The target was a cyclic nucleotide-binding domain-containing protein from the bacterial candidate phyla.

Target sequence: MSRPIGEVPTRTFNPGDVIFKEGDDAKSEAFLVHQGKVEIRKNLGGEEKLLRELSQGMLLGEFALFRNIPRSATAIAADAVTLMVIPANRLDAMVRTNPALAMAIIKDLVSRMLAAEDRAREAEERARKAEGGGAAKGSA

Starting minibinder sequence: MDKKELSEFAAEVLNEIKKVINYFLDRIIEAAILDGSEEPPLLEDVEEARRMIAEKIKKRLDKYGKDFPEFKEMFEKEFKEVFQ

Modelled complex:
């Protein structure tokens, strides 16, 4: 017998279940992983590659919070997964009644931005080392 | 800080973060979508987004945290990297 978790809608998945496929209509819904691990996979150059593994507190399908575009990757439950459903048009109301949810979303978005910054910085460092120390000319 | 003030702070911060991300989203998404890969964004764009987000967060922290210095200190510690 299952019960809703708090006042937020949830969805559950068994190991191996496809949560959504690349190209699916996002229906303006994002999710927050409440329990379990989710694999994000994308077909790149004819090969399906694992892009990320998501765990508790991380966002899934986060582009739907900003724009309703087709899913850019496939999400698969790696084990038993519970997701909190976040409709984009309900986000403001949900966070005003649940500050812990809001803080979790803020932490996740900030963490993703900082990770993107780290990747960008690493890419610039590799380019700099490949140039044999041609410092500063590639930045501007 | 009581529950209502915390909820309003968090909602306002989240809305401001969404606006900053949405401002840069076309450039970041366009690069990733057009190439069909998870190529890193330009460092300048991400650094500007981080600075804008830090500014928006600081403004809200000053608004809601002026009478609650322990909350302000805790939040700044939690999100230290944003403010650097």
């Amino acid at each position: 017998m299952s019960r809703p978790i708090g006042e937020v809608p949830t969805r559950t998945f068994n190991p191996g279940d496809v949560i959504f496929k690349e190209g699916d209509d996002a229906k303006s819904e994002a999710f927050l992983v409440h329990q379990g691990k989710v694999e994000i996979r994308k077909n790149l150059g004819g090969e399906e590659k694992l892009l990320r593994e998501l765990s508790q507190g991380m966002l899934l399908g986060e582009f739907a919070l900003f724009r309703n575009i087709p899913r850019s990757a496939t999400a698969i439950a790696a084990d038993a997964v519970t997701l909190m459903v976040i409709p984009a048009n309900r986000l403001d109301a949900m966070v005003r009644t649940n500050p812990a949810l809001a803080m979790a979303i803020i932490k996740d978005l900030v963490s993703r931005m900082l990770a993107a910054e780290d990747r960008a910085r690493e890419a610039e460092e590799r380019a700099r080392k490949a140039e044999g120390g041609g410092a500063a000319k590639g930045s501007a | 800080m009581d529950k209502k003030e915390l909820s309003e702070f968090a909602a306002e911060v989240l809305n401001e973060i969404k606006k900053v991300i949405n401002y840069f989203l076309d450039r970041i998404i366009e690069a990733a979508i057009l190439d069909g890969s998870e190529e890193p964004p330009l460092l300048e764009d991400v650094e500007e987004a981080r600075r804008m987000i830090a500014e928006k967060i600081k403004k809200r922290l000053d608004k809601y945290g002026k009478d609650f210095p322990e909350f302000k200190e805790m939040f700044e510690k939690e999100f230290k990297e944003v403010f650097q």

All structures and outcomes described here were computed predictions, not laboratory measurements.

The first candidate carried I17→K/F79→W. In the starting binder, I17 of helix 1 lay against target I106 and L109, and the loop residue F79 against target M103, I106, K107 and V110. Edited in this way, the binder was predicted to bind far less strongly. It could not be placed reliably on the target. Burying a charge or crowding a nonpolar patch with a larger ring could each have been responsible.

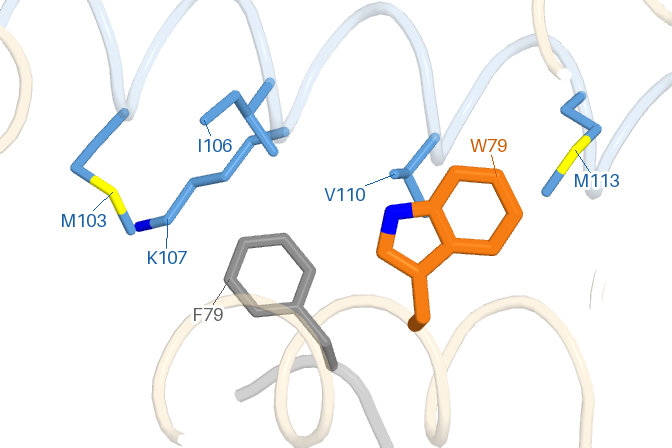
F79→W overlaid on the earlier pose, with the old side chain gray, the new one orange, and target M103, I106, K107, V110 and M113 blue. These views use one predicted model apiece and draw its polar contacts as dashes; a bond that most other predictions lack is treated as absent in the text.

S7→A/N15→L altered helix 1, where S7 touched target R96 and hydrogen-bonded to its backbone, while N15 had no steady partner. The pair improved predicted affinity, and this candidate became the current lead. A7 rested against target R96 and P99, L15 made no steady contact, and the backbone of binder A31 gained a hydrogen bond to target R119. Both new residues favor helices, so a steadier helix may have outweighed the lost serine bond.

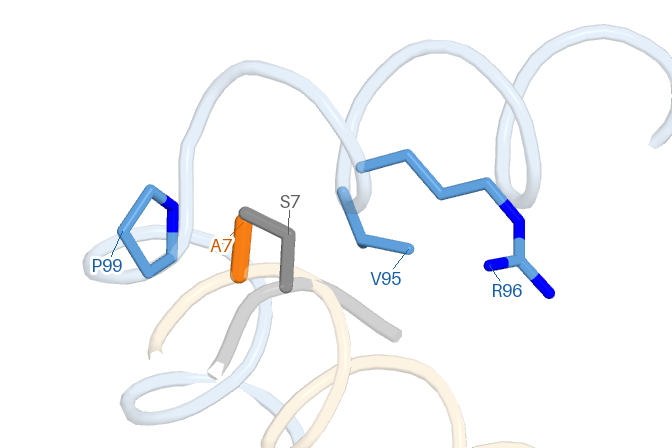
S7→A beside target V95, R96 and P99.

F79→L/V82→K changed the aromatic residue spanning target M103, I106, K107 and V110, together with a valine that also met target V110. The computed verdict was greatly reduced binding. No dependable bound arrangement emerged. Shrinking one side chain and charging the other probably left this hydrophobic surface poorly covered.

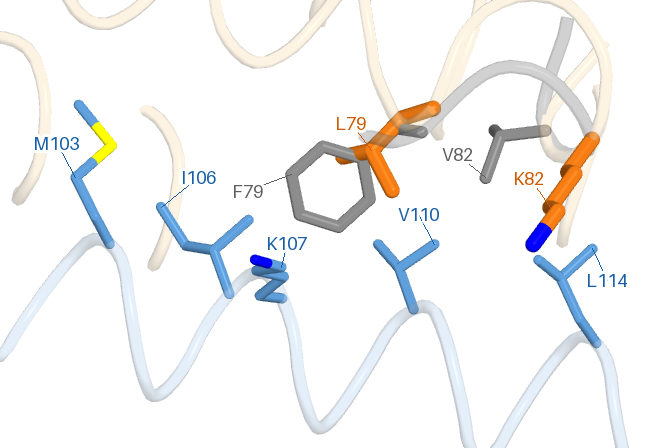
F79→L/V82→K with target M103, I106, K107, V110 and L114.

F79→I replaced the same ring on its own. Predicted affinity, with the current lead as reference, decreased. I79 reached only target V110, and binder E78 no longer lay against target K107. A short, branched side chain apparently could not span the surface that phenylalanine covered, despite being hydrophobic.

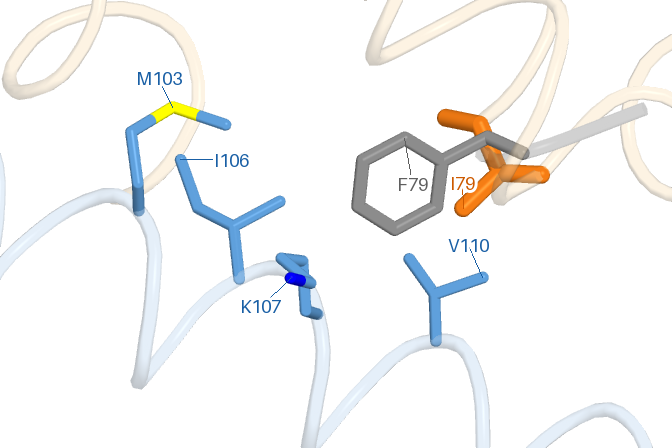
F79→I with target M103, I106, K107 and V110.

In L14→M/I29→Q, the original leucine sat among target L91, V95, I105 and I106, and the loop isoleucine touched target F63. With these mutations, the binder was expected to bind much less strongly. Its placement was too uncertain to yield contacts. Flexible methionine may have fitted the nonpolar cluster poorly, although its effect could not be separated from that of glutamine.

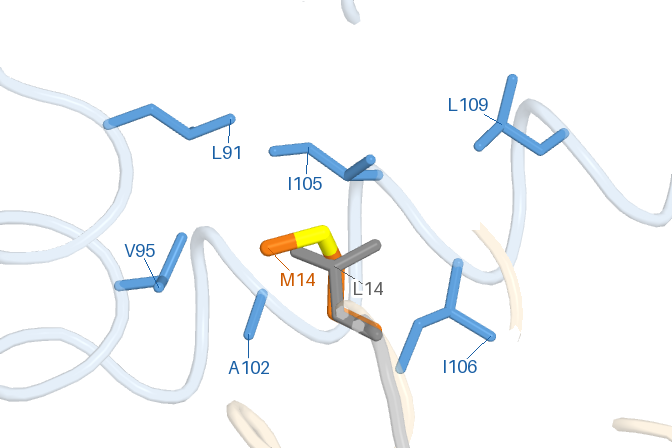
L14→M among target L91, V95, A102, I105, I106 and L109.

I28→V shortened a helix 1 residue that only grazed target M113. The mutation weakened modelled affinity. V28 had no steady partner, and binder A31, D35 and P41 lost their respective contacts with target R119, I40 and A116. This suggested that I28 helped to position the following loop, even though it contributed little directly.

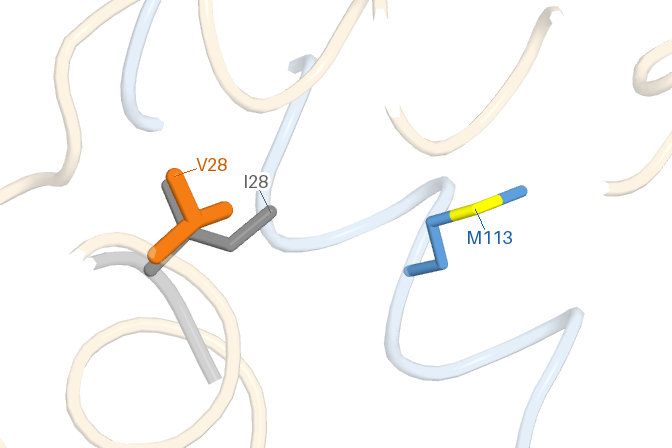
I28→V near target M113.

K18→I/R50→H involved two helices. K18 of helix 1 lay against target F66 and L91, while R50 of helix 2 formed a salt bridge with target E117. The predicted verdict was improved binding, and both mutations were carried forward. I18 nestled among target F66, A102, I105 and I106, and H50 touched target M113 while hydrogen-bonding to E117. Binder L15 now met target D92 and V95, as binder L6 and A7 left target P99. Isoleucine plausibly suited the nonpolar cluster better than charged lysine, but neither mutation was tested alone.

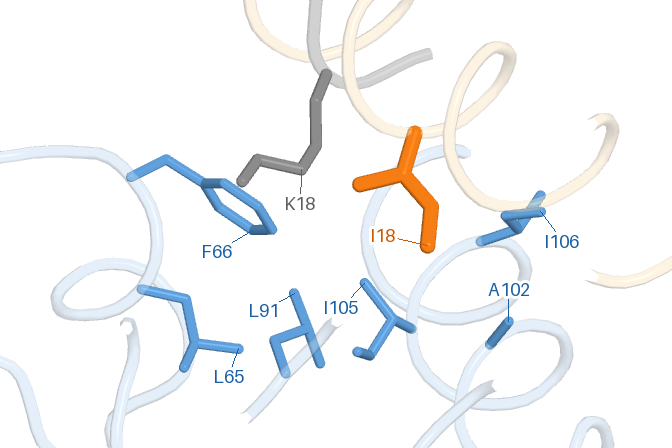
K18→I among target L65, F66, L91, A102, I105 and I106.

H50→Y/F75→Y replaced the histidine contacting target M113 and E117 and a helix 3 phenylalanine resting on target I106. This combination sharply weakened predicted affinity. No reliable complex was obtained. Tyrosine may have been too long to reproduce the histidine hydrogen bond, or its hydroxyl may have been unwelcome in the nonpolar surroundings of binder position 75.

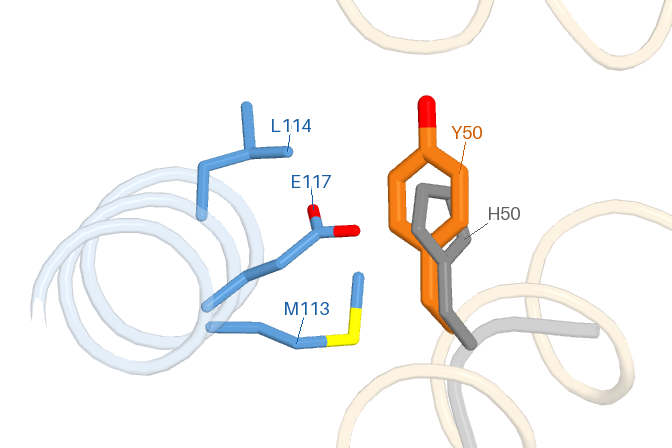
H50→Y beside target M113, L114 and E117.

I29→G removed a loop side chain that touched target F63 and R67. Relative to the current lead, computed affinity increased, and the mutation was retained. G29 had no steady partner, and binder I33 and L34 lost packing against target R112 and I69, respectively. The contacts did not explain the gain. Glycine may have allowed a more favorable backbone turn out of helix 1.

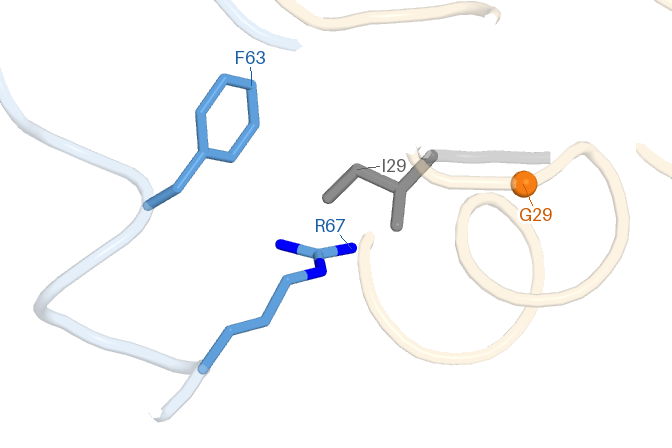
I29→G near target F63 and R67.

E81→D/V82→L altered two residues near the binder's C terminus, which contacted target L114 and V110, respectively. So modified, the binder was predicted to bind less strongly. L82 still met target V110, but D81 scarcely reached L114, and binder L15 lost target D92 and V95. The shorter aspartate may have offered too little packing surface, or the bulkier leucine may have shifted the binder.

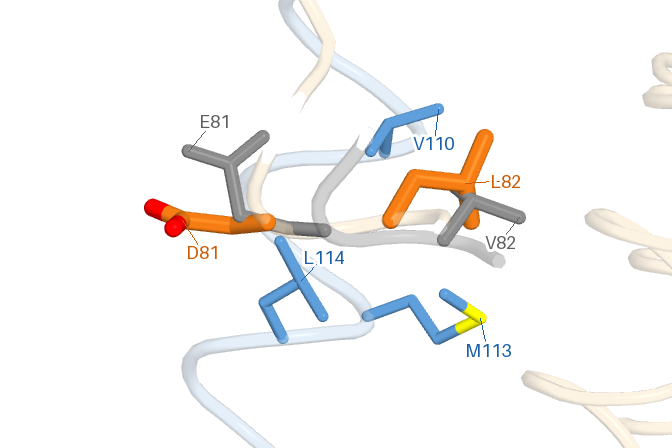
E81→D/V82→L with target V110, M113 and L114.

I17→L/A31→P changed a helix 1 residue lying on target I106 and a loop residue brushing target R119. The modelled verdict was a large reduction in binding. The candidate had no trustworthy position on the target. Leucine's different branching could have disturbed helix packing, while proline could have restricted the loop.

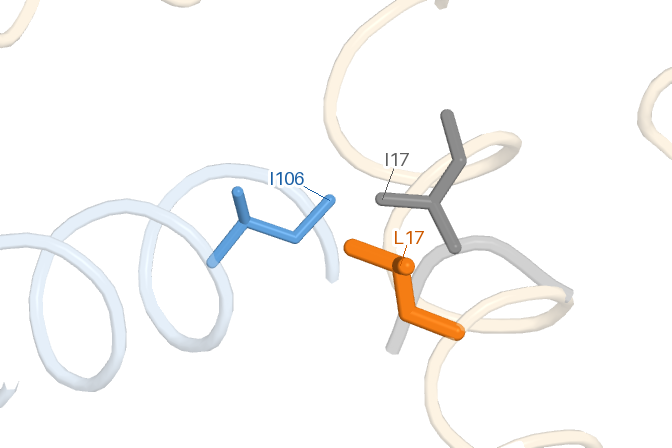
I17→L overlaid on the earlier pose, beside target I106.

In E47→R/F68→Y, the original helix 2 glutamate sat near the like-charged target E117, and F68 had no steady target contact. Expected affinity fell far below that of the current lead. R47 formed a salt bridge with target E117 but approached the positive R121, while Y68 still had no steady partner. Binder L15 also lost target D92 and V95. The charge reversal seemed to exchange one repulsion for another, though an effect of tyrosine on the fold remained possible.

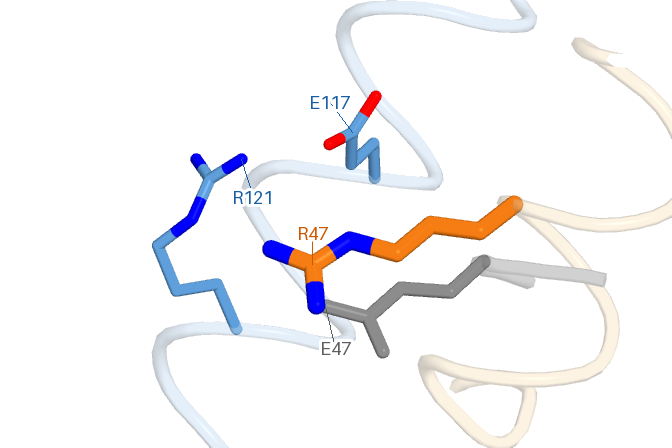
E47→R with target E117 and R121.

L25→I changed the branching of a helix 1 residue that lay against target L109 and M113. With this mutation, the binder was predicted to bind far less strongly. I25 touched target R67 instead, and binder A11, L14 and L15 lost contacts farther along the helix. Branching next to the backbone probably prevented the side chain from seating on the hydrophobic surface as leucine had.

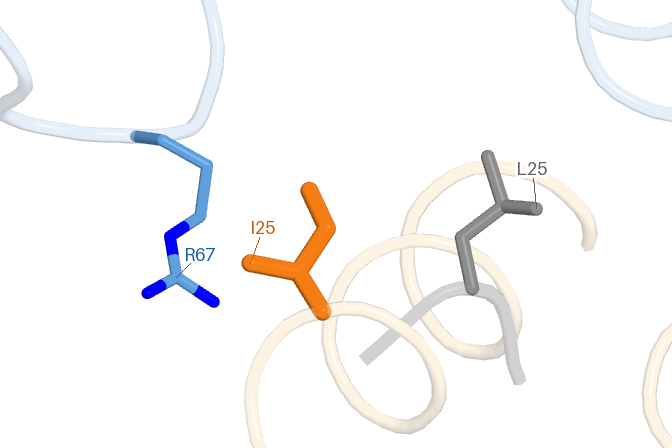
L25→I near target R67, with the old binder overlaid on the new pose.

A31→P was next made alone, at the loop position lightly touching target R119. It greatly weakened computed affinity. P31 had no steady contact, and binder L14, L15 and I18 lost target M103, V95 and A102, respectively. Proline restricts the backbone and lacks an amide hydrogen, so it may have distorted the loop and displaced helix 1. It could thus have accounted for the earlier I17→L/A31→P result by itself.

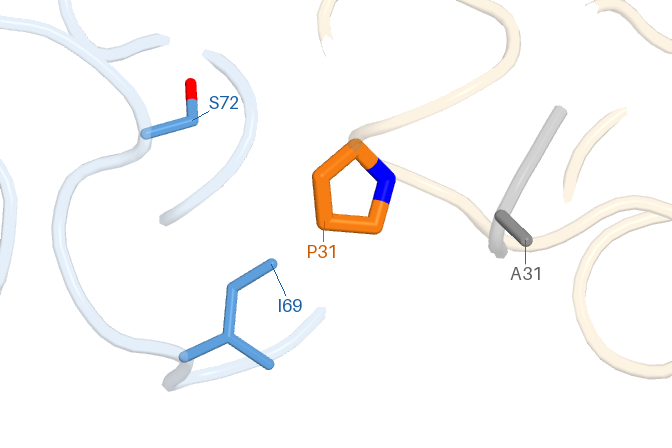
A31→P near target I69 and S72, with the old binder overlaid on the new pose.

L25→I/I53→M combined replacement of the leucine on target L109 and M113 with that of a helix 2 residue just reaching M113. The predicted verdict was reduced binding. I25 again moved to target R67, while M53 settled against target M113. The loss was milder than with L25→I alone, suggesting that the longer methionine partly restored coverage of target M113.

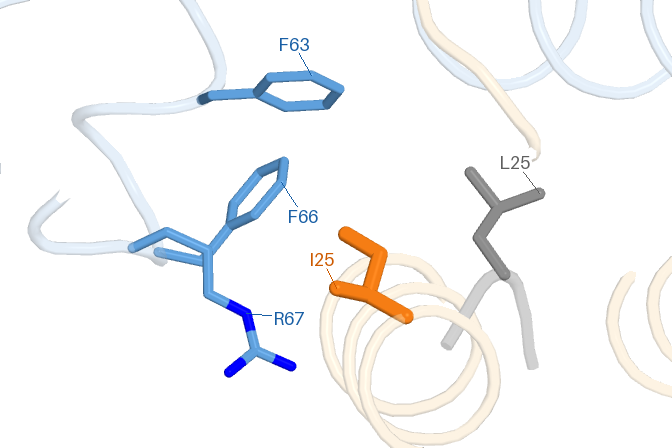
L25→I near target F63, F66 and R67, with the old binder overlaid on the new pose.

In N22→Q/S37→G, the helix 1 asparagine had touched target F66 and hydrogen-bonded to R67, while the loop serine grazed target R119. Against the current lead, modelled affinity decreased steeply. Q22 lost the hydrogen bond and only brushed target F66, and G37 remained marginal. The extra methylene probably misplaced the amide, although glycine may also have loosened the loop.

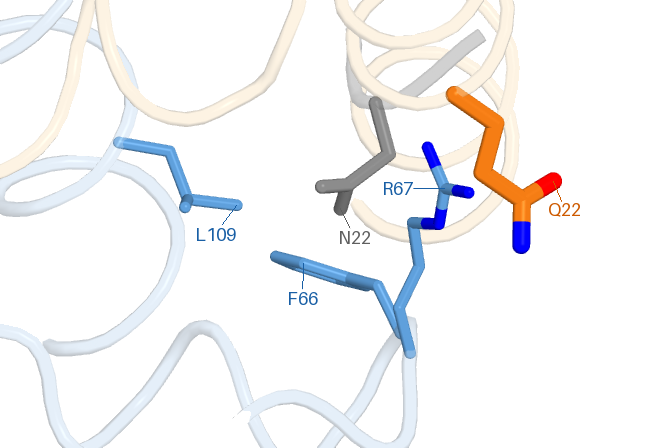
N22→Q with target F66, R67 and L109.

D35→Q/V46→M replaced a loop aspartate that touched target I40 and formed salt bridges with R52 and R112, along with a helix 2 valine resting on target E117. Thus edited, the binder was expected to bind much less strongly. Q35 made only glancing contact with target L51 and R52, whereas M46 reached target A116 as well as E117. Removing the charge that paired with both arginines was the likelier cause, but it was not isolated.

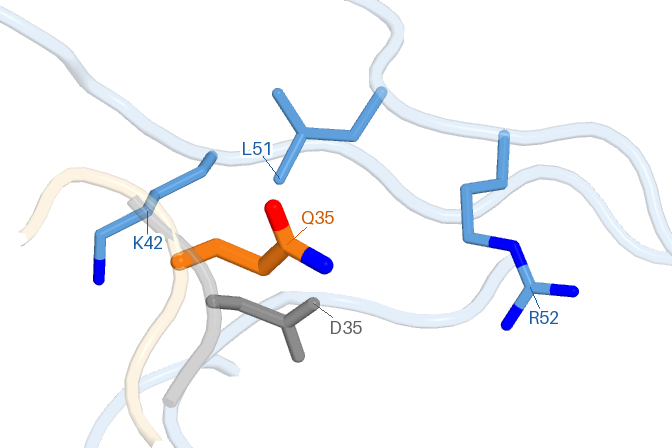
D35→Q near target K42, L51 and R52, with the old binder overlaid on the new pose.

L15→N/P40→E changed a helix 1 leucine contacting target D92 and V95 and a loop proline contacting target R119 and A123. The pair markedly weakened predicted affinity. N15 only skimmed target D92 and R96, while E40 kept target A123 and gained a salt bridge with R126. That bridge apparently could not offset the loss of leucine packing, proline rigidity or both.

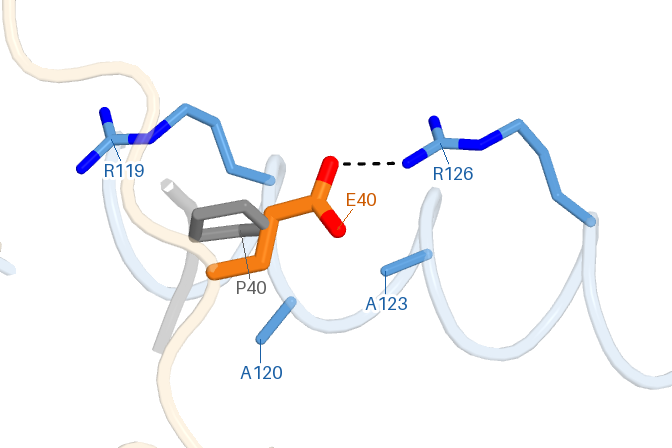
P40→E with target R119, A120, A123 and R126.

The best design overall carried S7→A/N15→L/K18→I/I29→G/R50→H. It had a confidently modelled interface and was predicted to bind far better than the starting binder.

Final sequence: MDKKELAEFAAEVLLEIIKVINYFLDRIGEAAILDGSEEPPLLEDVEEAHRMIAEKIKKRLDKYGKDFPEFKEMFEKEFKEVFQ

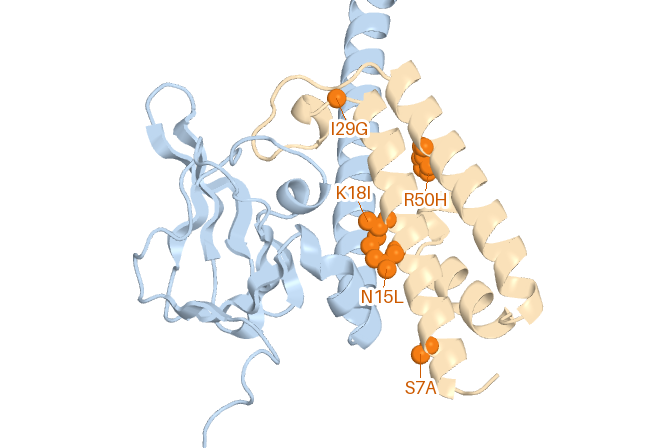
The final complex, with the target pale blue, the binder pale orange and side chains differing from the start as orange spheres.

Taken together, the predictions favored closely fitted hydrophobic side chains along the target surface formed by F66 and the helical stretch from A102 to M113. Binder L14, I17, I18, I21 and L25 supplied these from helix 1, with F75, F79 and V82 alongside. Shape mattered, since isoleucine was a poorer choice than either leucine at binder position 25 or phenylalanine at 79. Around this core, the favored design paired binder N22 and D26 with target R67, acidic D35 with target R52 and R112, H50 with target E117, and E78 with target K107. Where helix 1 gave way to the loop, the predictions preferred isoleucine at 28, glycine at 29 and alanine over proline at 31. Less certainly, because the mutations came in pairs, they argued against lysine at the binder's nonpolar positions 17 and 82, larger rings at 50, 75 and 79, a longer amide at 22, a neutral residue at 35, and arginine at 47 beside target R121.